# Replacing residues in a minibinder against a Floccifex DUF1292 protein

The target is a DUF1292 domain-containing protein from Floccifex.

Target sequence: MSSVQIDTYTIIDGTGKPIEVALMDVFEKDGIQYASVSEIIEDEIQDDLYIYRCQNEGMDMTFEEIKSDEEFNEVVKYYMSFYGFD

Starting minibinder: GSLVLEEFTRDGKSIFARLRDLDSPPSNPRKLLVYVKGNRVALVVKERQKIKREIYEVPDLNDRIVDAIEDAILNAGGMSIEEAIDKLRRIVQ

The two are predicted to dock like this:
Amino acid sequence: MSSVQIDTYTIIDGTGKPIEVALMDVFEKDGIQYASVSEIIEDEIQDDLYIYRCQNEGMDMTFEEIKSDEEFNEVVKYYMSFYGFD
Amino acid sequence: GSLVLEEFTRDGKSIFARLRDLDSPPSNPRKLLVYVKGNRVALVVKERQKIKREIYEVPDLNDRIVDAIEDAILNAGGMSIEEAIDKLRRIVQ
Repeated sequence: MSSVQIDTYTIIDGTGKPIEVALMDVFEKDGIQYASVSEIIEDEIQDDLYIYRCQNEGMDMTFEEIKSDEEFNEVVKYYMSFYGFD
Repeated sequence: GSLVLEEFTRDGKSIFARLRDLDSPPSNPRKLLVYVKGNRVALVVKERQKIKREIYEVPDLNDRIVDAIEDAILNAGGMSIEEAIDKLRRIVQ
């Protein structure tokens, strides 16, 4: 089995801490693009997922914290629908 | 433990529930989300921008199992989030 290429980024979490993340999924809801990312610690992709708004900028991607708890809750419900929970 | 039920809906064999962990600080509240649909159950811990998911395939997820999950949710008040997850795991595993 060959190695799998996973897009990685350094982002600033909600506490101001820089973290390294692996991009897991990109999806769209109501015209807004979102990404689920997993933290990378000591070269290990963690199980936990973070969900951010995102935008493509050329070959790069930028991430923005979802500030509204209401928006985050609805985005999580939408994301779970891809796993059959609608 | 100090779970409080915030939202519960059931439509046939489908369930969505959200429980708030009152022991978590207000700046970083934890919630337990429970999803039941078809033959799948998801247990999701939400903490601000982060989620941790456990998704179970439950063959022949019948009304008895759905009723047991509902009962566990409705009786989760006052439990820790870990205790409630453990109870739900035992039903779906």

Every structure here, and every gain, loss or tie in binding, is a computed estimate rather than a measurement.

## Facing the target's C-terminal tail

The first mutant is R40F/K52M. Binder R40 hydrogen-bonds to the backbone of target Y83 and rests against F85, while binder K52 touches target D48. Is this a worse binder than the reference, our best design so far and currently the starting sequence?

Result: Yes, it is predicted to bind far worse, with no reliable docking arrangement. Both replacements remove a positive charge near an acidic target, but their effects are entangled here. Only mutants that beat the reference are carried forward.

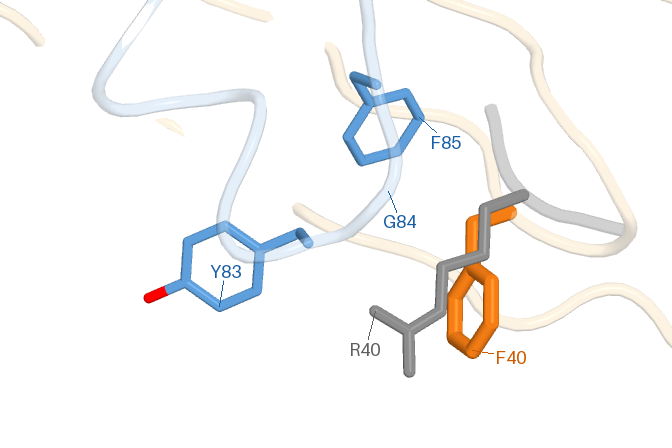
R40F beside target Y83, G84 and F85, with the old side chain gray, the new one orange and target residues blue. Throughout, dashed lines are the polar contacts of just the one model drawn; the text counts only contacts that most of the models share.

Binder A42 sits on strand 4, against target F85. Does A42V improve binding, or is it a liability?

Result: It's a serious liability in the prediction, and the complex has no dependable structure. There may be too little room for a larger side chain.

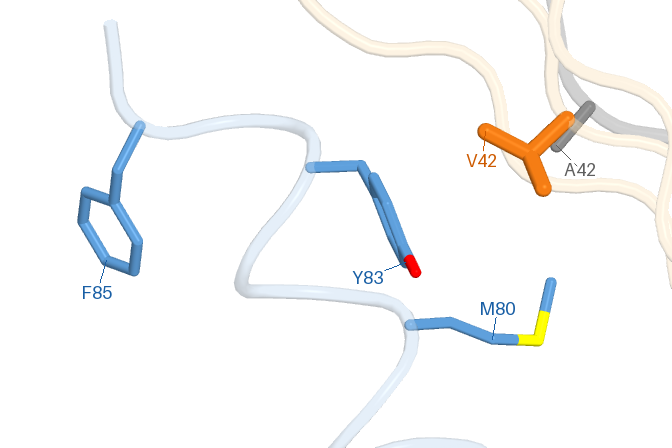
A42V with target M80, Y83 and F85.

A42M puts a longer, flexible side chain at that same F85 contact. Is binding tighter, looser or the same?

Result: Much looser, as modelled. Methionine reaches target M80, G84 and F85, but binder K37 loses its salt bridge to D86, and binder R40 shifts its hydrogen bond from Y83 to F85. The extra bulk probably displaces the tail.

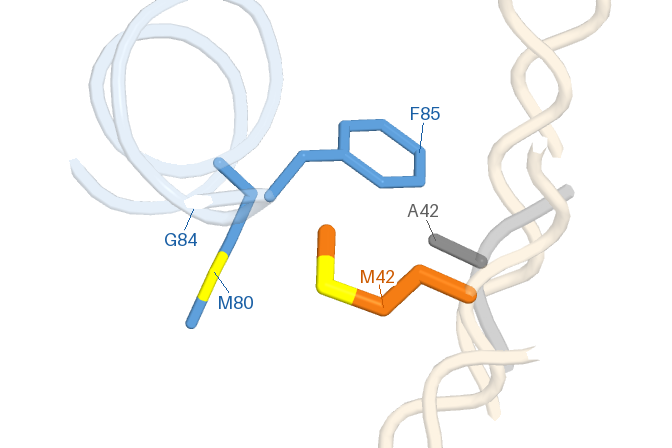
A42M with target M80, G84 and F85.

## Along the target's helix and its flanks

Binder I51, on strand 5, pairs its backbone with target L49 and nestles against L49, F72 and V76. Is I51R an improvement over the reference?

Result: No, it's a large predicted step backward, and no convincing complex emerges. Burying a charge among these hydrophobic residues is likely costly.

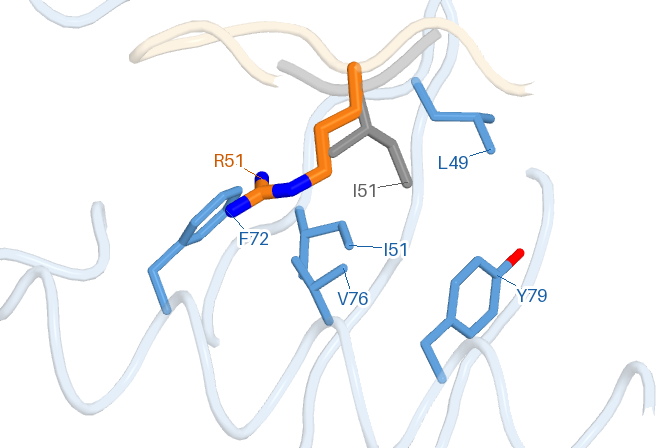
I51R laid onto the reference's pose, with target L49, I51, F72, V76 and Y79.

R40F now appears alone, replacing the arginine that contacts target Y83 and F85. Does it strengthen the binder's hold?

Result: No, predicted binding gets much weaker, and the placement is again uncertain. R40F therefore suffices for a large loss without K52M. Phenylalanine's side chain cannot hydrogen-bond to the tail's backbone, which may be part of the reason.

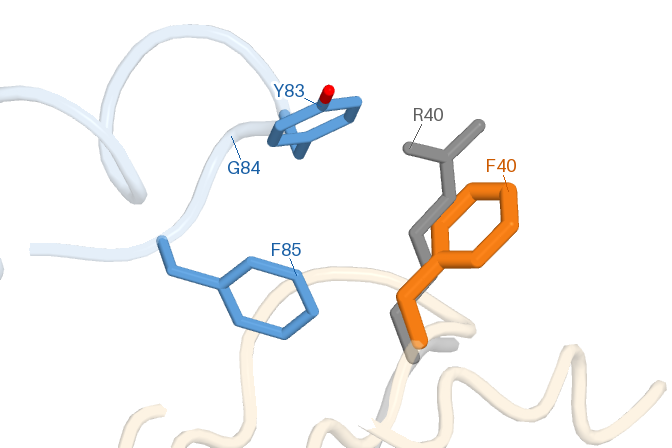
R40F with target Y83, G84 and F85.

Binder V44, on strand 4, lies against target M80. How does V44T bind compared with the reference?

Result: It is expected to bind far more weakly, with no trustworthy pose. Threonine has nearly valine's shape, so the likely problem is a hydroxyl in a greasy contact.

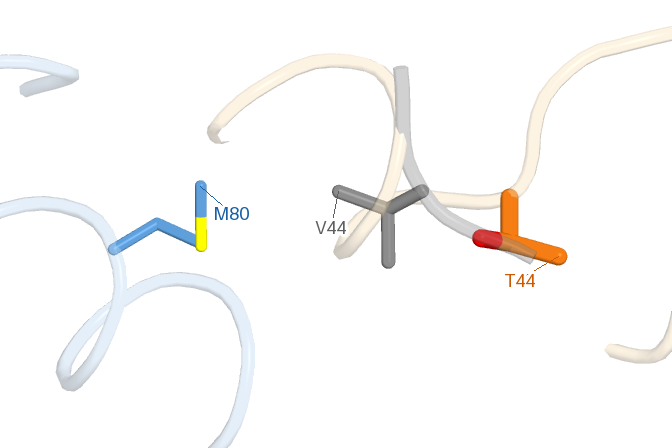
V44T laid onto the reference's pose, with target M80.

Binder K37, on strand 3, runs along target F85 and forms a salt bridge with D86. Is the design a worse binder after K37Y?

Result: Yes, far worse by prediction, and its position on the target is unresolved. Tyrosine cannot form that salt bridge, and its ring may fit poorly beside the tail.

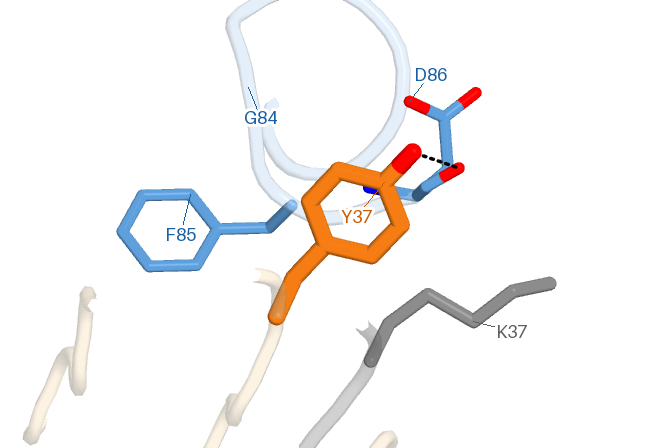
K37Y with target G84, F85 and D86.

R48G/I51M replaces a binder loop arginine that pairs with target E65, along with the isoleucine contacting target L49, F72 and V76. Does it improve binding, or is it a liability?

Result: It's a major predicted liability. Glycine only grazes F72. Methionine keeps the backbone pairing and touches L49, V76 and Y79, but gives up F72. The lost charge, a floppier loop or a poorer hydrophobic fit could each be responsible.

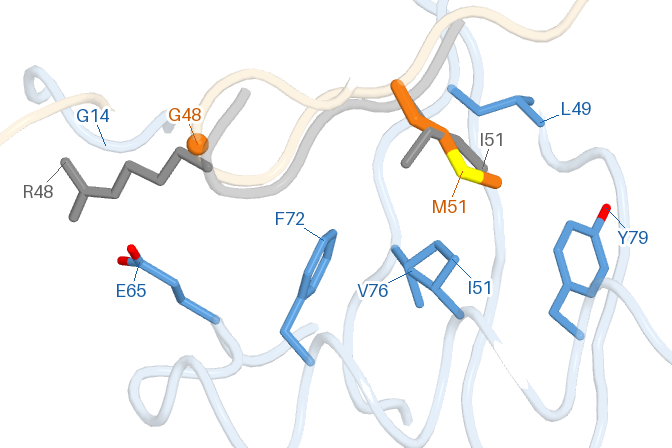
R48G/I51M with target residues including L49, E65, F72, V76 and Y79.

Binder K46, on strand 4, leans on target F72 and hydrogen-bonds to N73. What is the verdict on K46L: tighter, looser or the same?

Result: Tighter, in the prediction, and this mutant becomes the reference. Leucine contacts both F72 and V76, and binder I51 now meets the target's own I51. A nonpolar side chain seems to suit this patch, enough to offset losing the hydrogen bond and the salt bridge between binder R48 and target E65.

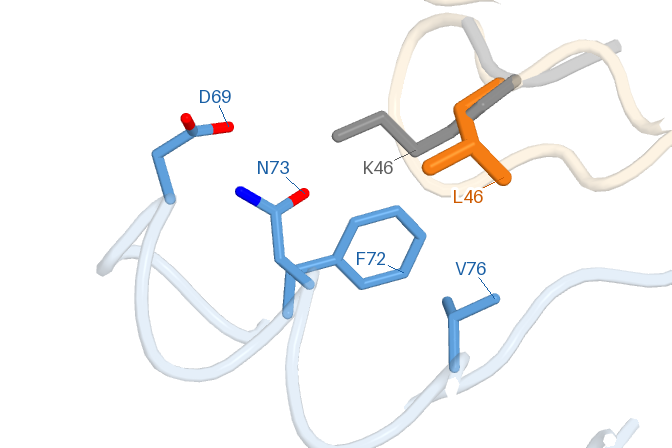
K46L with target D69, F72, N73 and V76.

## Strand 3 and its neighbours

Binder Y35 spans target M80 and F85. Is Y35N an improvement over the reference?

Result: No, it's a predicted step backward. Asparagine keeps M80 but loses F85, and binder R40 drops its hydrogen bond to Y83. A large ring probably covers this hydrophobic surface better than a short amide does.

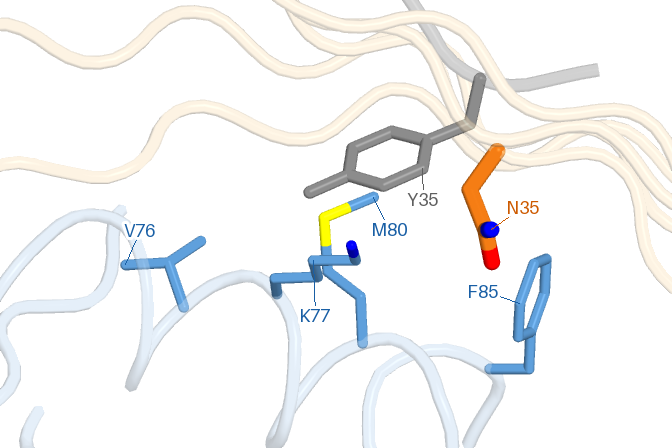
Y35N with target V76, K77, M80 and F85.

In the reference, binder K31 forms a salt bridge with target D69 and a hydrogen bond with N73, while binder V41 just brushes F85. Does K31V/V41S strengthen the hold?

Result: No, computed binding gets much weaker, with no credible docking arrangement. Valine removes the polar contacts, and serine might destabilize the binder's own sheet. Neither replacement can be singled out.

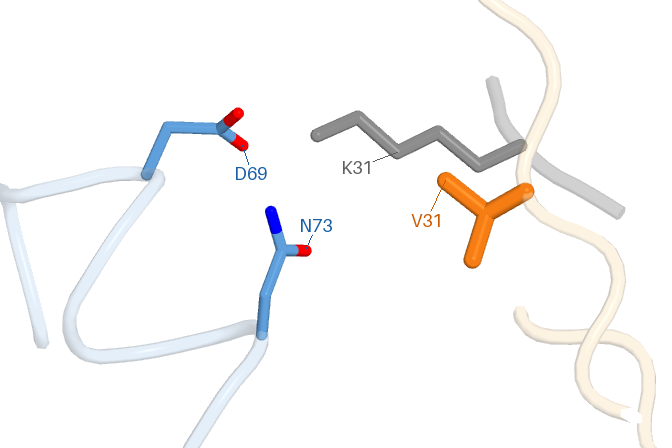
K31V laid onto the reference's pose, with target D69 and N73.

## Strand 5 and the binder's loops

Binder I55, on strand 5, touches target F85. How does I55T compare with the reference?

Result: It is modelled to bind far more weakly. Threonine leaves F85 and only skims G84, while binder K37 and R40 lose their polar links to D86 and Y83. Isoleucine likely helps seat F85, keeping the whole tail in place.

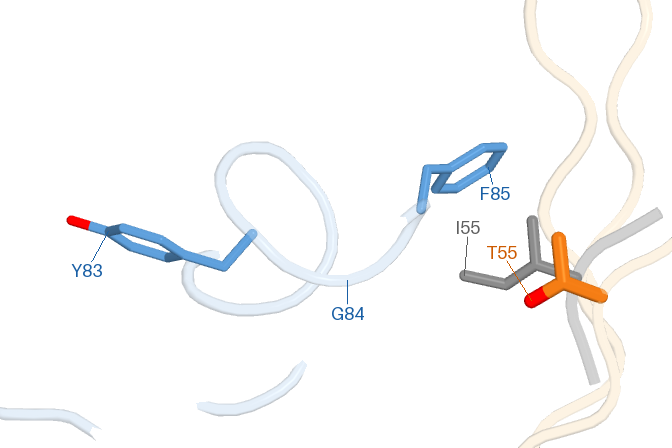
I55T with target Y83, G84 and F85.

Binder Q49, in the loop before strand 5, contacts target E65, I66 and F72. It hydrogen-bonds to the I66 backbone and pairs its own backbone with target I51. Is Q49P a worse binder than the reference?

Result: No, it is predicted to bind better and becomes the new reference. Proline keeps the backbone pairing and trades the other contacts for target Y52, while binder P29 gains a contact with D69. The rigid ring may hold the loop in a shape suited to strand pairing.

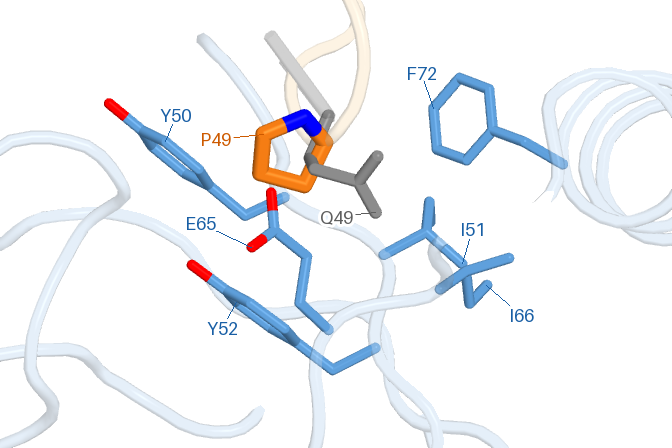
Q49P with target residues including I51, Y52, E65, I66 and F72.

P26E/Y35F changes a binder loop proline with no lasting target contact and the tyrosine over target M80 and F85. Does it improve binding, or is it a liability?

Result: It improves predicted binding, and both replacements join the reference. Binder E26 stays clear of the target. F35 retains M80 and F85 and adds K77, and binder K52 gains a salt bridge with D48. Shedding the hydroxyl may improve the hydrophobic fit, though an indirect effect of P26E cannot be excluded.

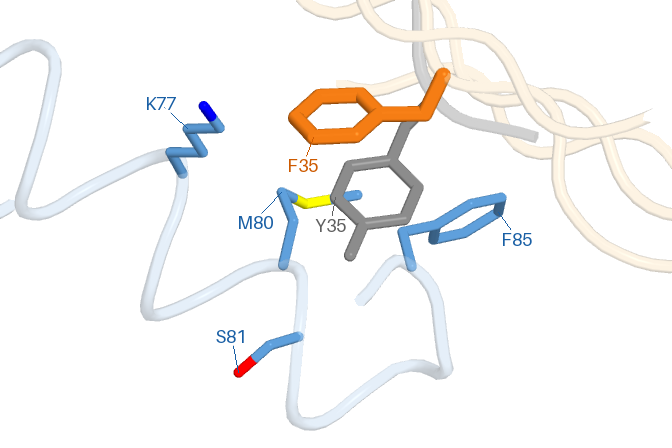
Y35F with target K77, M80, S81 and F85.

## The rim of the interface

Binder E7, on strand 1, forms a salt bridge with target K77 but also lies near the like-charged E74. Is E7L tighter, looser or the same?

Result: Looser, according to the prediction. Leucine finds no lasting partner. Binder E6 takes over the pairing with K77, but binder K31 and K37 lose their salt bridges to D69 and D86. E7 may help set the alignment of the two proteins.

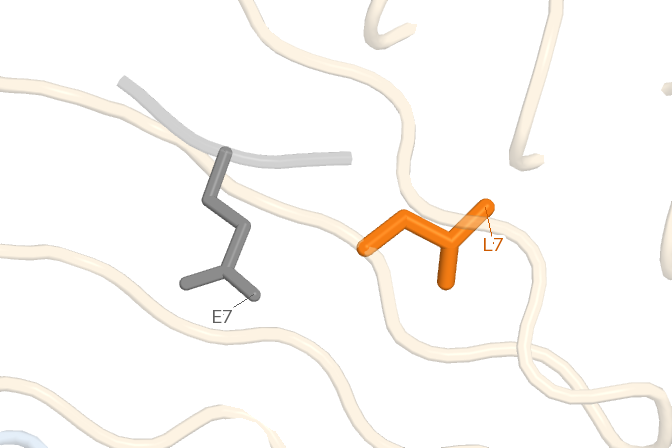
E7L, with the old binder laid onto the new pose and no target residue near enough to draw.

Binder V4, also on strand 1, has no persistent contact with the target. Is V4K an improvement?

Result: No, it's predicted to be on par, so the reference stands. Lysine makes no lasting contact either, and is presumably too distant to matter.

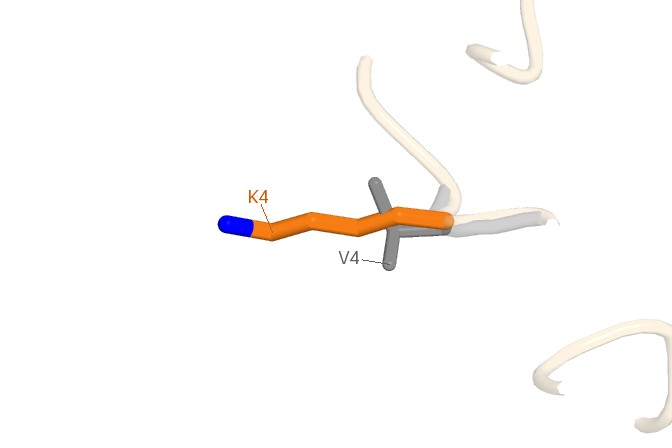
V4K, with no target residue near enough to draw.

Binder K31 pairs with target D69 and touches N73. Binder K50 lies against target D48 and Y50, forming a salt bridge with D48. Does K31M/K50R strengthen the hold?

Result: No, modelled binding stays roughly where it was. Methionine only brushes N73, and arginine keeps both neighbours without the salt bridge. Binder R48 picks up D69, which may compensate. The K31 charge thus looks dispensable in this design.

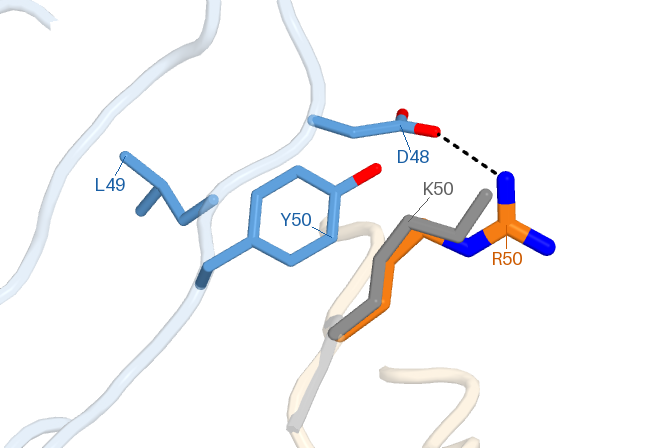
K50R with target D48, L49 and Y50.

K50R on its own changes only the lysine beside target D48 and Y50. How does it bind compared with the reference?

Result: It is expected to bind about as the reference does. Arginine keeps the D48 salt bridge and adds a hydrogen bond to Y50, while binder R48 loses contact with K67. Either long, positive side chain appears to serve.

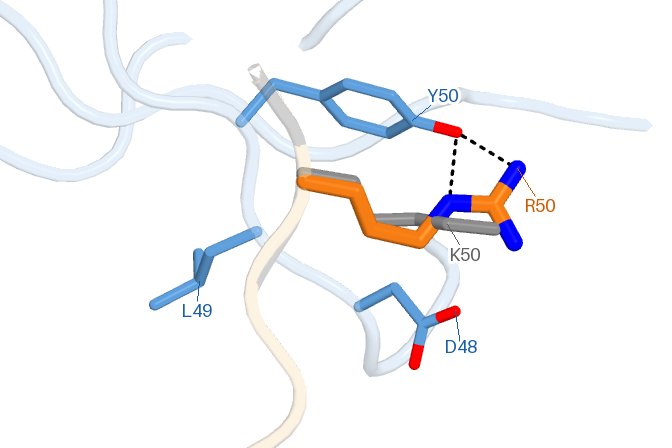
K50R with target D48, L49 and Y50.

## What this target wants

The best design is P26E/Y35F/K46L/Q49P. It is predicted to bind far better than the starting minibinder, with a confidently modelled interface.

Final sequence: GSLVLEEFTRDGKSIFARLRDLDSPESNPRKLLVFVKGNRVALVVLERPKIKREIYEVPDLNDRIVDAIEDAILNAGGMSIEEAIDKLRRIVQ

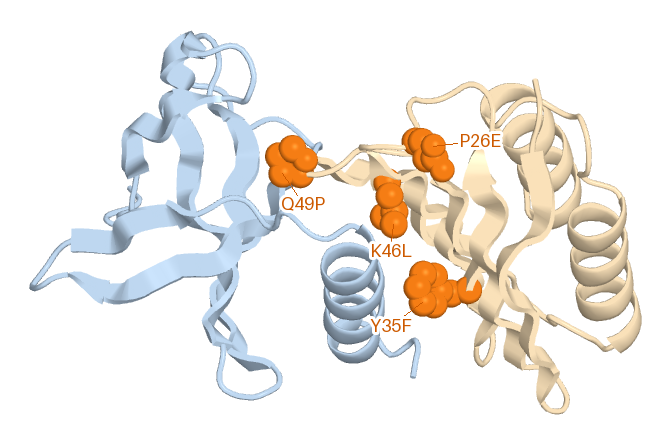
The final complex, with the target pale blue, the binder pale orange and side chains that differ from the start as orange spheres.

The predictions favor a hydrophobic face against the target's helix: leucine at binder position 46 and isoleucine at 51 for target F72 and V76, and valine at 44 for M80. Binder residues 49 and 51 pair their backbones with the target's strand, and proline is preferred over glutamine at 49.

Around target F85, they favor an aromatic ring at binder position 35, a small alanine at 42 and isoleucine at 55. Binder K37 and R40 tie down the tail through target D86 and the Y83 backbone. At the rim, glutamate at binder position 7 suits target K77, and either lysine or arginine at 50 suits D48.

The changes to avoid, by these predictions, are extra bulk at binder position 42, aromatic rings at 37 or 40, and polar or charged side chains at 44, 51 or 55. Even a replacement that touches more of the target can lower predicted binding if it disturbs its neighbours' contacts.